The target is an HTH arsR-type domain-containing protein from unclassified Candidatus Izimaplasma.

Target sequence: MKDLTALFKVLSDETRIRIINLLSKKSLCVCELVEILELSQPKISKHIAKLREIDIVDTKRDEQFIYYSIKTNNHLYLQLLTTIFTSITDNEVLNDDLKKLDAKNTFKCSGGLL

Starting antibody Fv, numbered sequentially along each chain: VH: QVQLQESGPGLVAPSQSLSITCTVSGFSLSGLIINWVRQPPGKGLEWLGMIQPGGKIYYNSALKSRLSISKDNSKSQVFLKMNSLHTDDTARYYCARSDITNVFYWGQGTTLTVSS VL: DIVLTQSPASLSASVGETVTITCRASGNIRSDLAWYQQKQGKSPQLLVYSADSLLDGVPSRFSGSGSGTQYSLKINSLQPEDFGSYYCQHYDYLPSTFGGGTKLEIK

Backbone model:
């Protein structure tokens, strides 16, 4: 029961939905998320910390950059997240986020809070 | 557990068309990403394309003109169709599911031989 | 498109040896890399995802490592059941592509 309610609490936030949607397409650093979401880095980092706390986002380090990606061993989380984030087609905010991701193939991550 | 079973004609003549069916069980097809991959005898793996739960389809650009992917959620089936077959299309054809992490979990595959 | 170059293309080793297979990407794939084992006549089976995350049920003698453009699969204390072909796959963006494979033969 606790794991189930934790997922729904995380998904009840617009910013975290936008982050998961972007990470479902590509592993990203915090500076790329800042640029696409147009939110402050401390705000985004706080949301990422919540996603990591319930084990749906993980980190990989590459030289001086940290990349965030969707990663979980929870089968139910995988099924729910897959269904949600590959079935949404008509949400303007999420579609605009993906357009910004597609338009910016390469960001220069300048060493944000990694 | 999600299970994937491919079925197809086995043997087809050159210039004909192919239809291979992937039957999905253990989970709703409407929630799965399904990929098609082939492997010629003794060779490596070639991604052919995929269909997402929302219906968006992506193709390998080198083969796009000959490929068609579709699905029927009510029958839990995904279809790969390929036109203008060559002997070089002889391969084992796999469907593979992926999830939001984008790694593949493979069906058993079905062998297609293109021979006159 | 990202090209994955595996080396070696084939490898012979004795039971009990440790081997390493490498996968080099033509661009940064941000650790979005999986390793598959394919025994003759069988479908590929996932071993490692996210470069270094071992799938549950895979023996701990398998390990993945790497970042950026350089990745490796290491098999400690080779067992007879480990022979077959190994493939890396990236999934950082479409199209997802595979390495050319490494055939592992046990002496």
């Amino acid at each position: 029961m606790k794991d189930l309610t934790a997922l729904f609490k995380v998904l009840s936030d617009e910013t975290r939905i936008r982050i998961i949607n972007l990470l479902s397409k590509k592993s990203l650093c915090v500076c790329e998320l800042v640029e696409i979401l147009e939110l402050s880095q401390p705000k985004i980092s706080k949301h990422i910390a919540k996603l990591r706390e319930i084990d749906i986002v993980d980190t990989k380090r590459d030289e001086q950059f940290i990349y965030y990606s969707i990663k979980t061993n929870n089968h139910l989380y995988l099924q729910l997240l897959t269904t949600i984030f590959t079935s949404i087609t008509d949400n303007e905010v999420l579609n605009d986020d993906l357009k910004k991701l597609d338009a910016k193939n390469t960001f220069k991550c300048s060493g944000g809070l990694l | 557990q999600v299970q994937l079973q491919e079925s197809g004609p086995g043997l087809v003549a050159p210039s004909q068309s192919l239809s291979i069916t992937c039957t999905v069980s253990g989970f709703s097809l409407s929630g799965l990403i399904i990929n098609w991959v082939r492997q010629p005898p003794g060779k490596g793996l070639e991604w052919l394309g995929m269909i997402q739960p929302g219906g968006k389809i992506y193709y390998n650009s080198a083969l796009k003109s000959r490929l068609s992917i579709s699905k029927d959620n009510s029958k839990s089936q995904v279809f790969l169709k390929m036109n203008s077959l060559h002997t070089d299309d002889t391969a084992r054809y796999y469907c593979a599911r992926s999830d939001i992490t984008n790694v593949f979990y493979w069906g058993q595959g079905t062998t297609l031989t293109v021979s006159s | 498109d990202i090209v994955l170059t595996q080396s070696p293309a084939s490898l012979s080793a004795s039971v009990g040896e440790t081997v390493t297979i490498t996968c080099r990407a033509s661009g940064n794939i941000r650790s979005d890399l999986a390793w598959y084992q394919q025994k003759q006549g069988k479908s590929p089976q996932l071993l490692v995802y996210s470069a270094d995350s071992l799938l549950d049920g895979v023996p701990s003698r398998f390990s993945g490592s790497g970042s950026g453009t350089q990745y490796s699969l290491k098999i400690n204390s080779l067992q007879p059941e480990d022979f077959g072909s190994y493939y890396c796959q990236h999934y950082d963006y479409l199209p997802s592509t595979f390495g050319g494979g490494t055939k592992l033969e046990i002496k």

All structures and binding changes here are computed predictions, not laboratory measurements.

## Variant 1

With heavy Thr101 to Ile and heavy Val103 to Gly, both in CDR-H3, the variant is predicted to bind far worse than the starting design, the first incumbent. Thr101 rests against target Ile70, while Val103 has no stable contact. The mutant cannot be docked reliably. Glycine may loosen the loop, but the mutations cannot be judged separately.

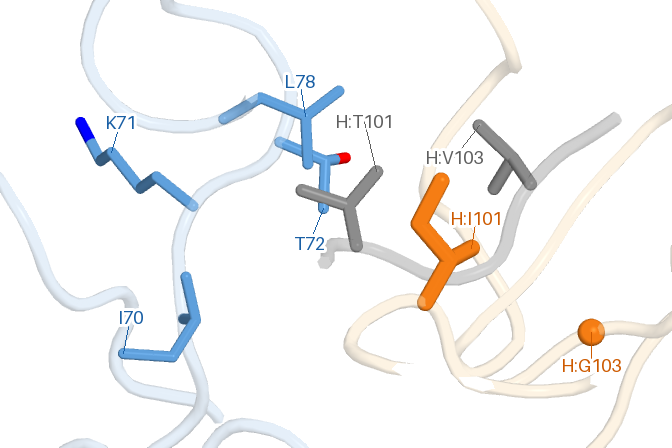
Heavy Thr101 to Ile and Val103 to Gly near target Ile70 and Leu78, with old side chains gray, new ones orange and target residues blue. Here and below, any dashes link polar atoms that lie close in one sampled model; only those that persist from model to model count as bonds in the text.

## Variant 2

Against the incumbent, heavy Ser30 to Gly (CDR-H1) with heavy Gly54 to Leu (CDR-H2) loses on predicted affinity. Position 30 gives up a faint contact with target Ser87. Leu54 touches that serine but lacks the backbone-to-backbone hydrogen bond Gly54 makes with target Thr86. A side chain here may obstruct the close approach that bond needs.

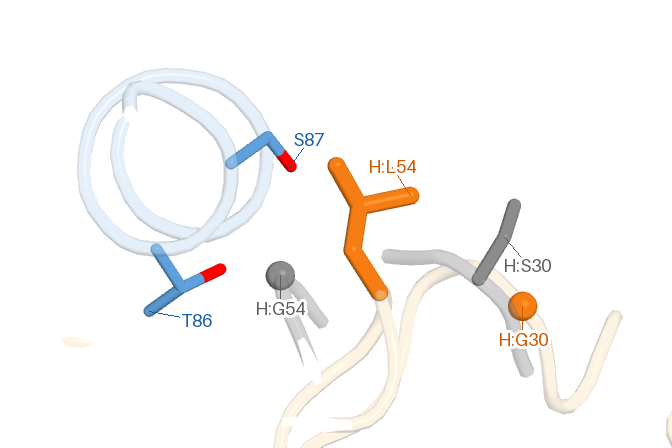
Heavy Gly54 to Leu and Ser30 to Gly beside target Thr86 and Ser87.

## Variant 3

The complex bearing light Arg30 to Val, in CDR-L1, is predicted to be looser than the incumbent's. Valine still lies against target Ser27 and Tyr67, but loses arginine's salt bridge to target Glu32 and hydrogen bond to the Ser27 backbone. Those bonds apparently outweigh any repulsion between arginine and nearby target Lys26.

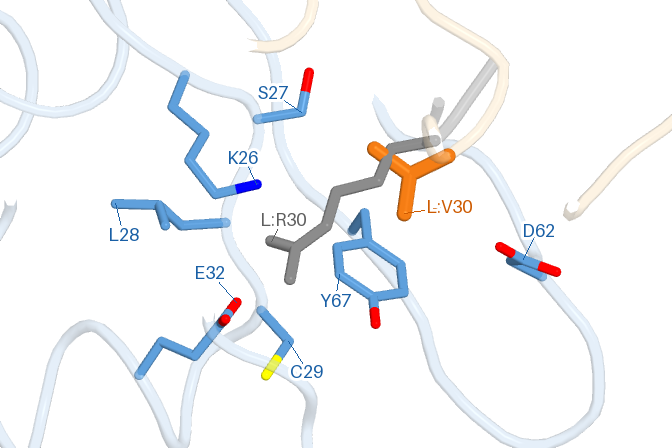
Light Arg30 to Val among target Lys26, Ser27, Glu32 and Tyr67.

## Variant 4

If the binder takes on heavy Gly54 to Tyr and light Ser50 to Ile (CDR-L2), its predicted engagement is severely impaired. The original small residues hydrogen-bond to target Thr86 and Lys60, respectively. No dependable complex emerges with the larger pair, and crowding at either site could be responsible.

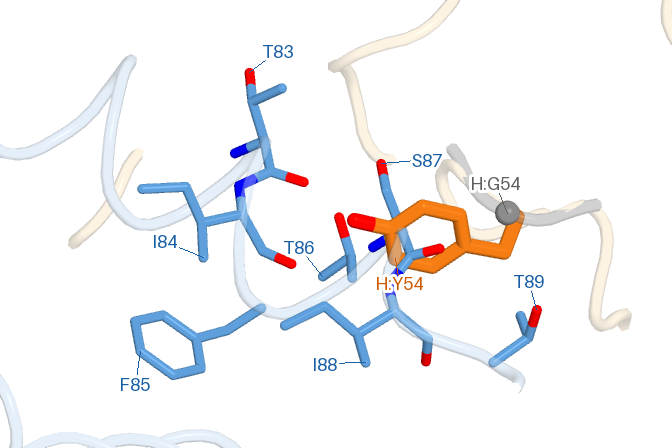
Heavy Gly54 to Tyr, overlaid on the earlier pose, near target Thr86 and Ser87.

## Variant 5

The variant with heavy Ile100 to Trp (CDR-H3) and light Asp52 to Glu (CDR-L2) shows much poorer predicted binding. Ile100 nestles among target Ser24, Ile70, Leu81, Thr82 and Phe85, while Asp52 forms a salt bridge with target Lys60. The mutant's placement is uncertain. Glutamate keeps the charge, so an overfilled hydrophobic pocket is the likelier explanation, though unproven.

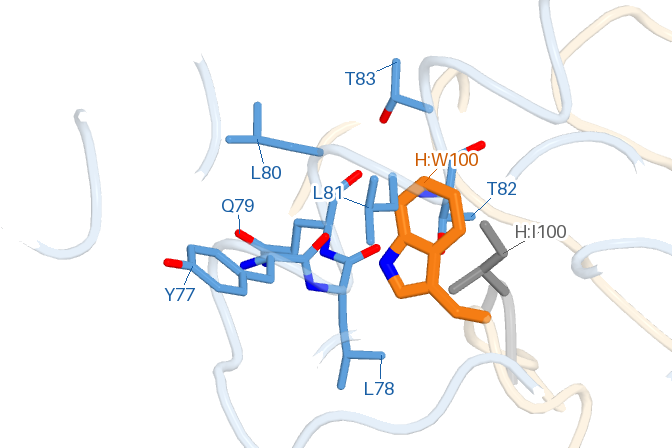
Heavy Ile100 to Trp, overlaid on the earlier pose, near target Leu78, Leu81 and Thr82.

## Variant 6

With heavy Ile33 to Val (CDR-H1) and heavy Asp99 to Glu (CDR-H3), the variant is expected to bind far worse. Ile33 covers target Thr82 and Thr86, and Asp99 grazes target Leu78 and Thr82. Although both mutations are conservative, no reliable docking remains. The fit along this helix may be sensitive to side-chain length.

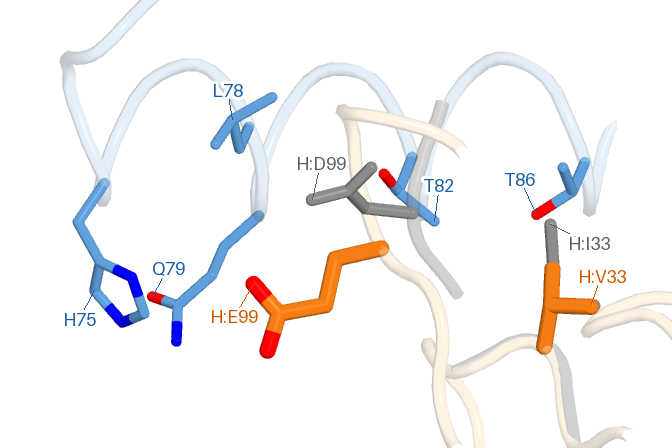
Heavy Asp99 to Glu and Ile33 to Val, overlaid on the earlier pose, beside target Leu78, Thr82 and Thr86.

## Variant 7

Against the incumbent, heavy Phe27 to Ile (CDR-H1) with heavy Gly54 to Trp loses heavily on predicted affinity. The pair removes a ring lying against target Gln79 and adds one where the backbone meets target Thr86. The model cannot place the mutant confidently, consistent with crowding at position 54, though losing Phe27 may also matter.

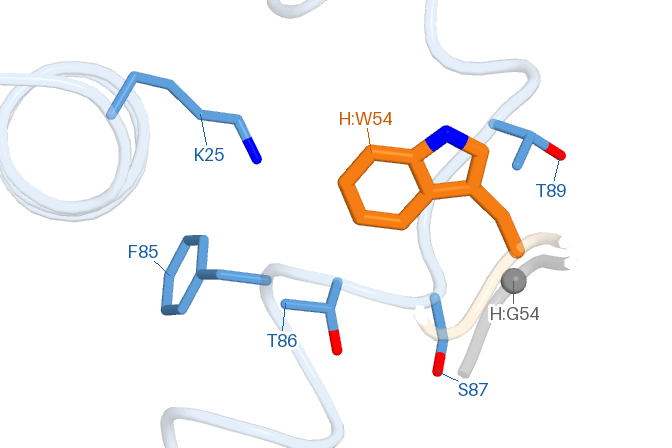
Heavy Gly54 to Trp, overlaid on the earlier pose, near target Lys25, Thr86 and Ser87.

## Variant 8

The complex bearing heavy Gly54 to Lys and heavy Ile100 to Ala is predicted to be far looser. Its geometry is uncertain. Alanine would leave the pocket by target Ile70 and Leu81 largely empty, and lysine could disturb the backbone bond to target Thr86. Either might suffice.

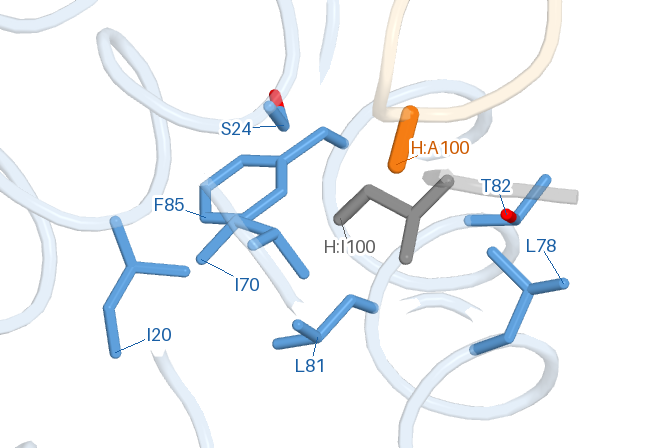
Heavy Ile100 to Ala among target Ile70, Leu81, Thr82 and Phe85.

## Variant 9

If the binder takes on light Ser31 to Thr (CDR-L1) and light Asp92 to Pro (CDR-L3), its engagement is expected to be preserved. Position 31 shifts from target Lys60 to Asp62, which loses its hydrogen bond with light Asn28. Proline trades a salt bridge with target Lys26 for contact with target Lys25. The new packing may offset these losses, and the incumbent stays.

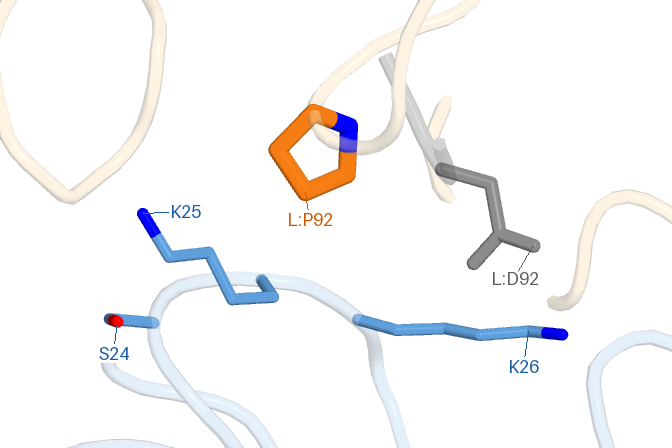
Light Asp92 to Pro near target Lys25 and Lys26, with the old binder overlaid on the new pose.

## Variant 10

The variant with light Arg30 to Thr and light Tyr93 to Leu (CDR-L3) shows much poorer predicted binding. Threonine touches only target Tyr67, giving up the bonds to target Glu32 and Ser27. Leu93 leans on target Lys26, which tyrosine only brushed. As with valine, a short residue at position 30 seems unable to replace arginine, though Leu93 may share the cost.

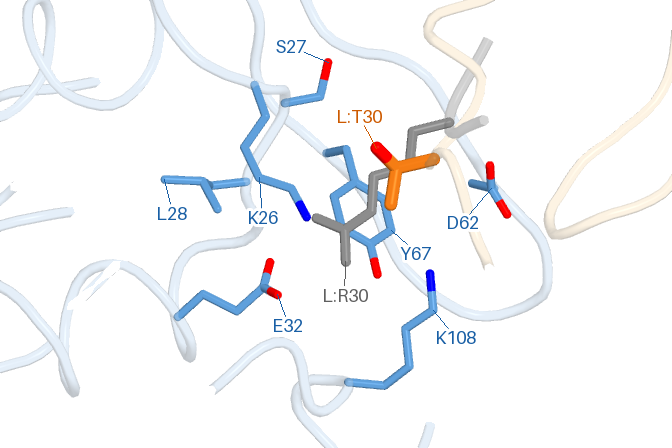
Light Arg30 to Thr near target Ser27, Glu32 and Tyr67.

## Variant 11

The heavy Gln52 to Glu variant, altered in CDR-H2, is predicted to bind better and becomes the incumbent. Glutamine only skims target Lys25 and Thr86, whereas glutamate forms a salt bridge with Lys25 and settles against Thr86. Adding a complementary charge with almost no change in size plausibly explains the gain. Light Tyr93 also reaches target Lys25, while heavy Thr101 leaves target Ile70.

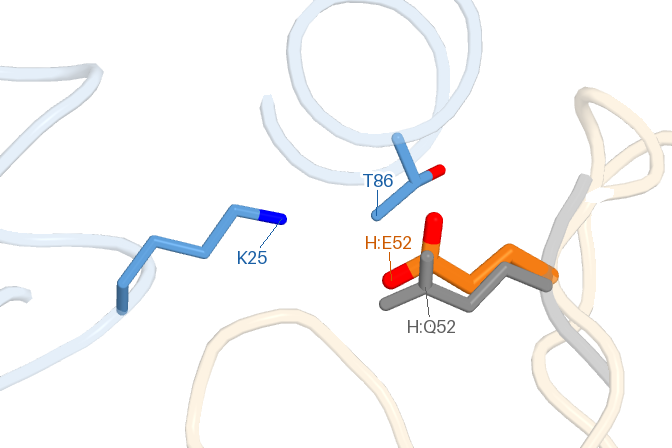
Heavy Gln52 to Glu beside target Lys25 and Thr86.

## Variant 12

Against the incumbent, heavy Gly31 to Leu (CDR-H1) ties on predicted affinity and is not kept. Glycine lightly touches target Gln79, Thr82 and Thr83, and leucine merely grazes Gln79 and Thr83, so its bulk seems to add little. Light-chain contacts rearrange without evident net benefit.

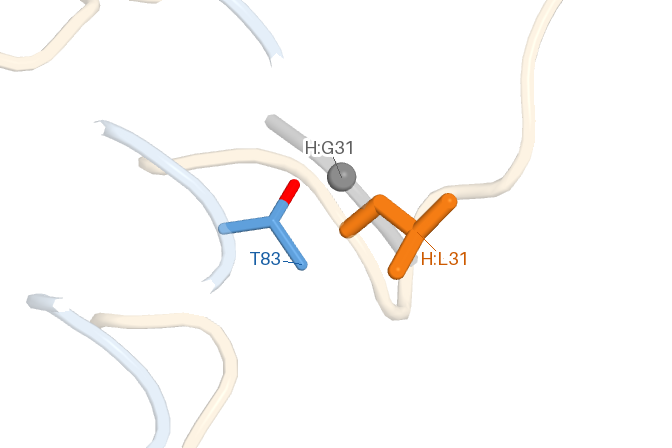
Heavy Gly31 to Leu beside target Thr83.

## Variant 13

The complex bearing light Asp52 to Tyr is predicted to be looser than the incumbent's. The salt bridge to target Lys60 disappears, as does light Ser50's hydrogen bond to that residue, and tyrosine finds no lasting partner. New hydrogen bonds from light Arg30 and Ser31 to target Lys60 and Asp62 apparently cannot replace the charge pair.

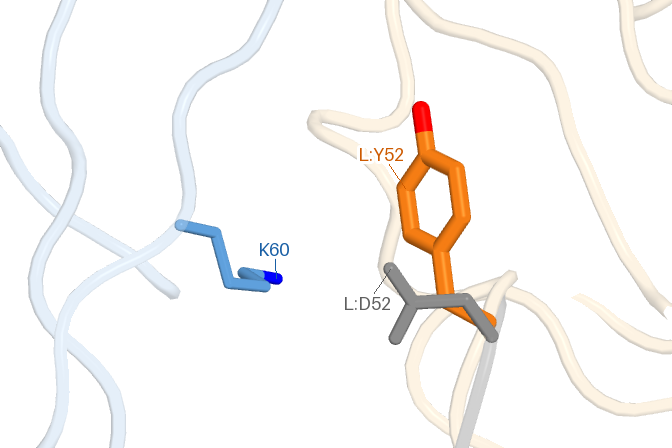
Light Asp52 to Tyr beside target Lys60.

## Variant 14

If the binder takes on heavy Phe104 to Met, in CDR-H3, its modelled engagement is preserved. Neither hydrophobic residue makes a consistent target contact. Light Tyr93 loses its contacts with target Lys25, Lys26 and Asp102, suggesting that they matter little. The incumbent stays.

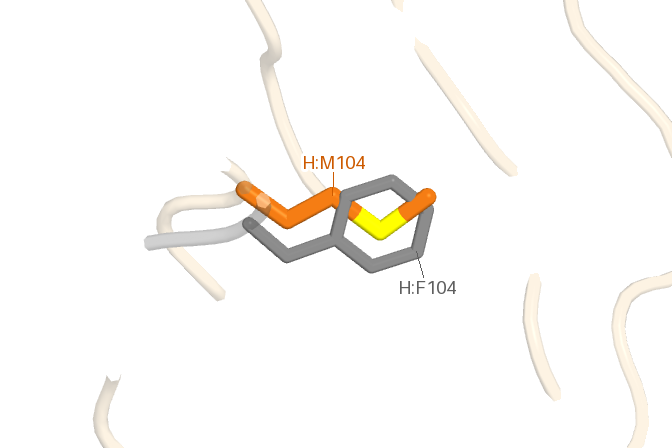
Heavy Phe104 to Met, with no target residue close enough to draw.

## Variant 15

The variant with heavy Gly31 to Leu and light Ser31 to Phe shows better predicted binding and becomes the incumbent. Serine touches only target Lys60, whereas the phenyl ring spreads across the strand residues Lys60, Arg61, Asp62 and Tyr67. Heavy Leu31 now makes a backbone hydrogen bond with target Gln79. Light Asn28 switches its hydrogen bond from target Asp62 to Tyr67, and light Ser50 loses its bond to target Lys60. Since Leu31 alone tied, the ring probably drives the gain, though the two may cooperate.

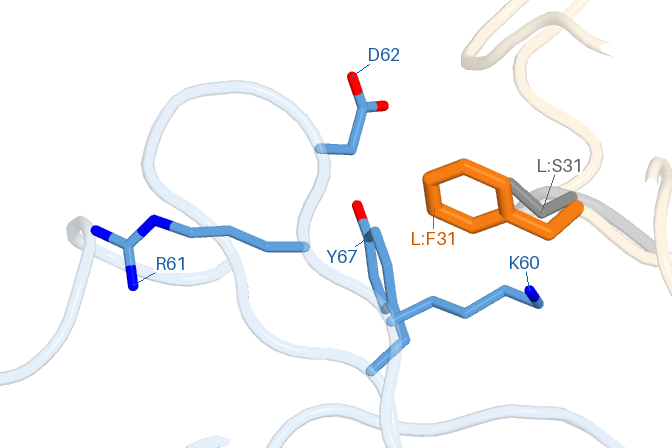
Light Ser31 to Phe against target Lys60, Arg61, Asp62 and Tyr67.

## What the predictions favor

The best design carries heavy Gly31 to Leu, heavy Gln52 to Glu and light Ser31 to Phe. It is predicted to bind far better than the start, with a confidently modelled interface.

Final sequence: VH: QVQLQESGPGLVAPSQSLSITCTVSGFSLSLLIINWVRQPPGKGLEWLGMIEPGGKIYYNSALKSRLSISKDNSKSQVFLKMNSLHTDDTARYYCARSDITNVFYWGQGTTLTVSS VL: DIVLTQSPASLSASVGETVTITCRASGNIRFDLAWYQQKQGKSPQLLVYSADSLLDGVPSRFSGSGSGTQYSLKINSLQPEDFGSYYCQHYDYLPSTFGGGTKLEIK

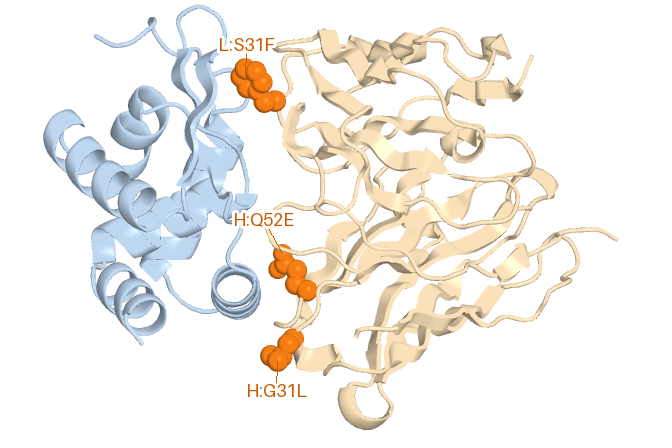
The final complex, with the target pale blue, the binder pale orange and side chains that differ from the start as orange spheres.

On the heavy chain, the predictions favor a close fit along the target helix bearing Thr82 and Thr86. That means a medium-sized hydrophobic Ile100 in the pocket beside it, Ile33 and Phe27 against its surface, and Gly54 at its backbone. These preferences are tentative, because those positions change only in paired mutations.

Around that core, the target appears to want complementary charges: heavy Glu52 for target Lys25, light Asp52 for target Lys60, and the long, basic light Arg30 for target Glu32. An aromatic ring at light 31 suits the target's strand surface, while light 92 and heavy 104 seem more tolerant. The predictions argue against shortening light Arg30, removing the acid at light 52, resizing heavy Ile100 or adding a large side chain at heavy 54.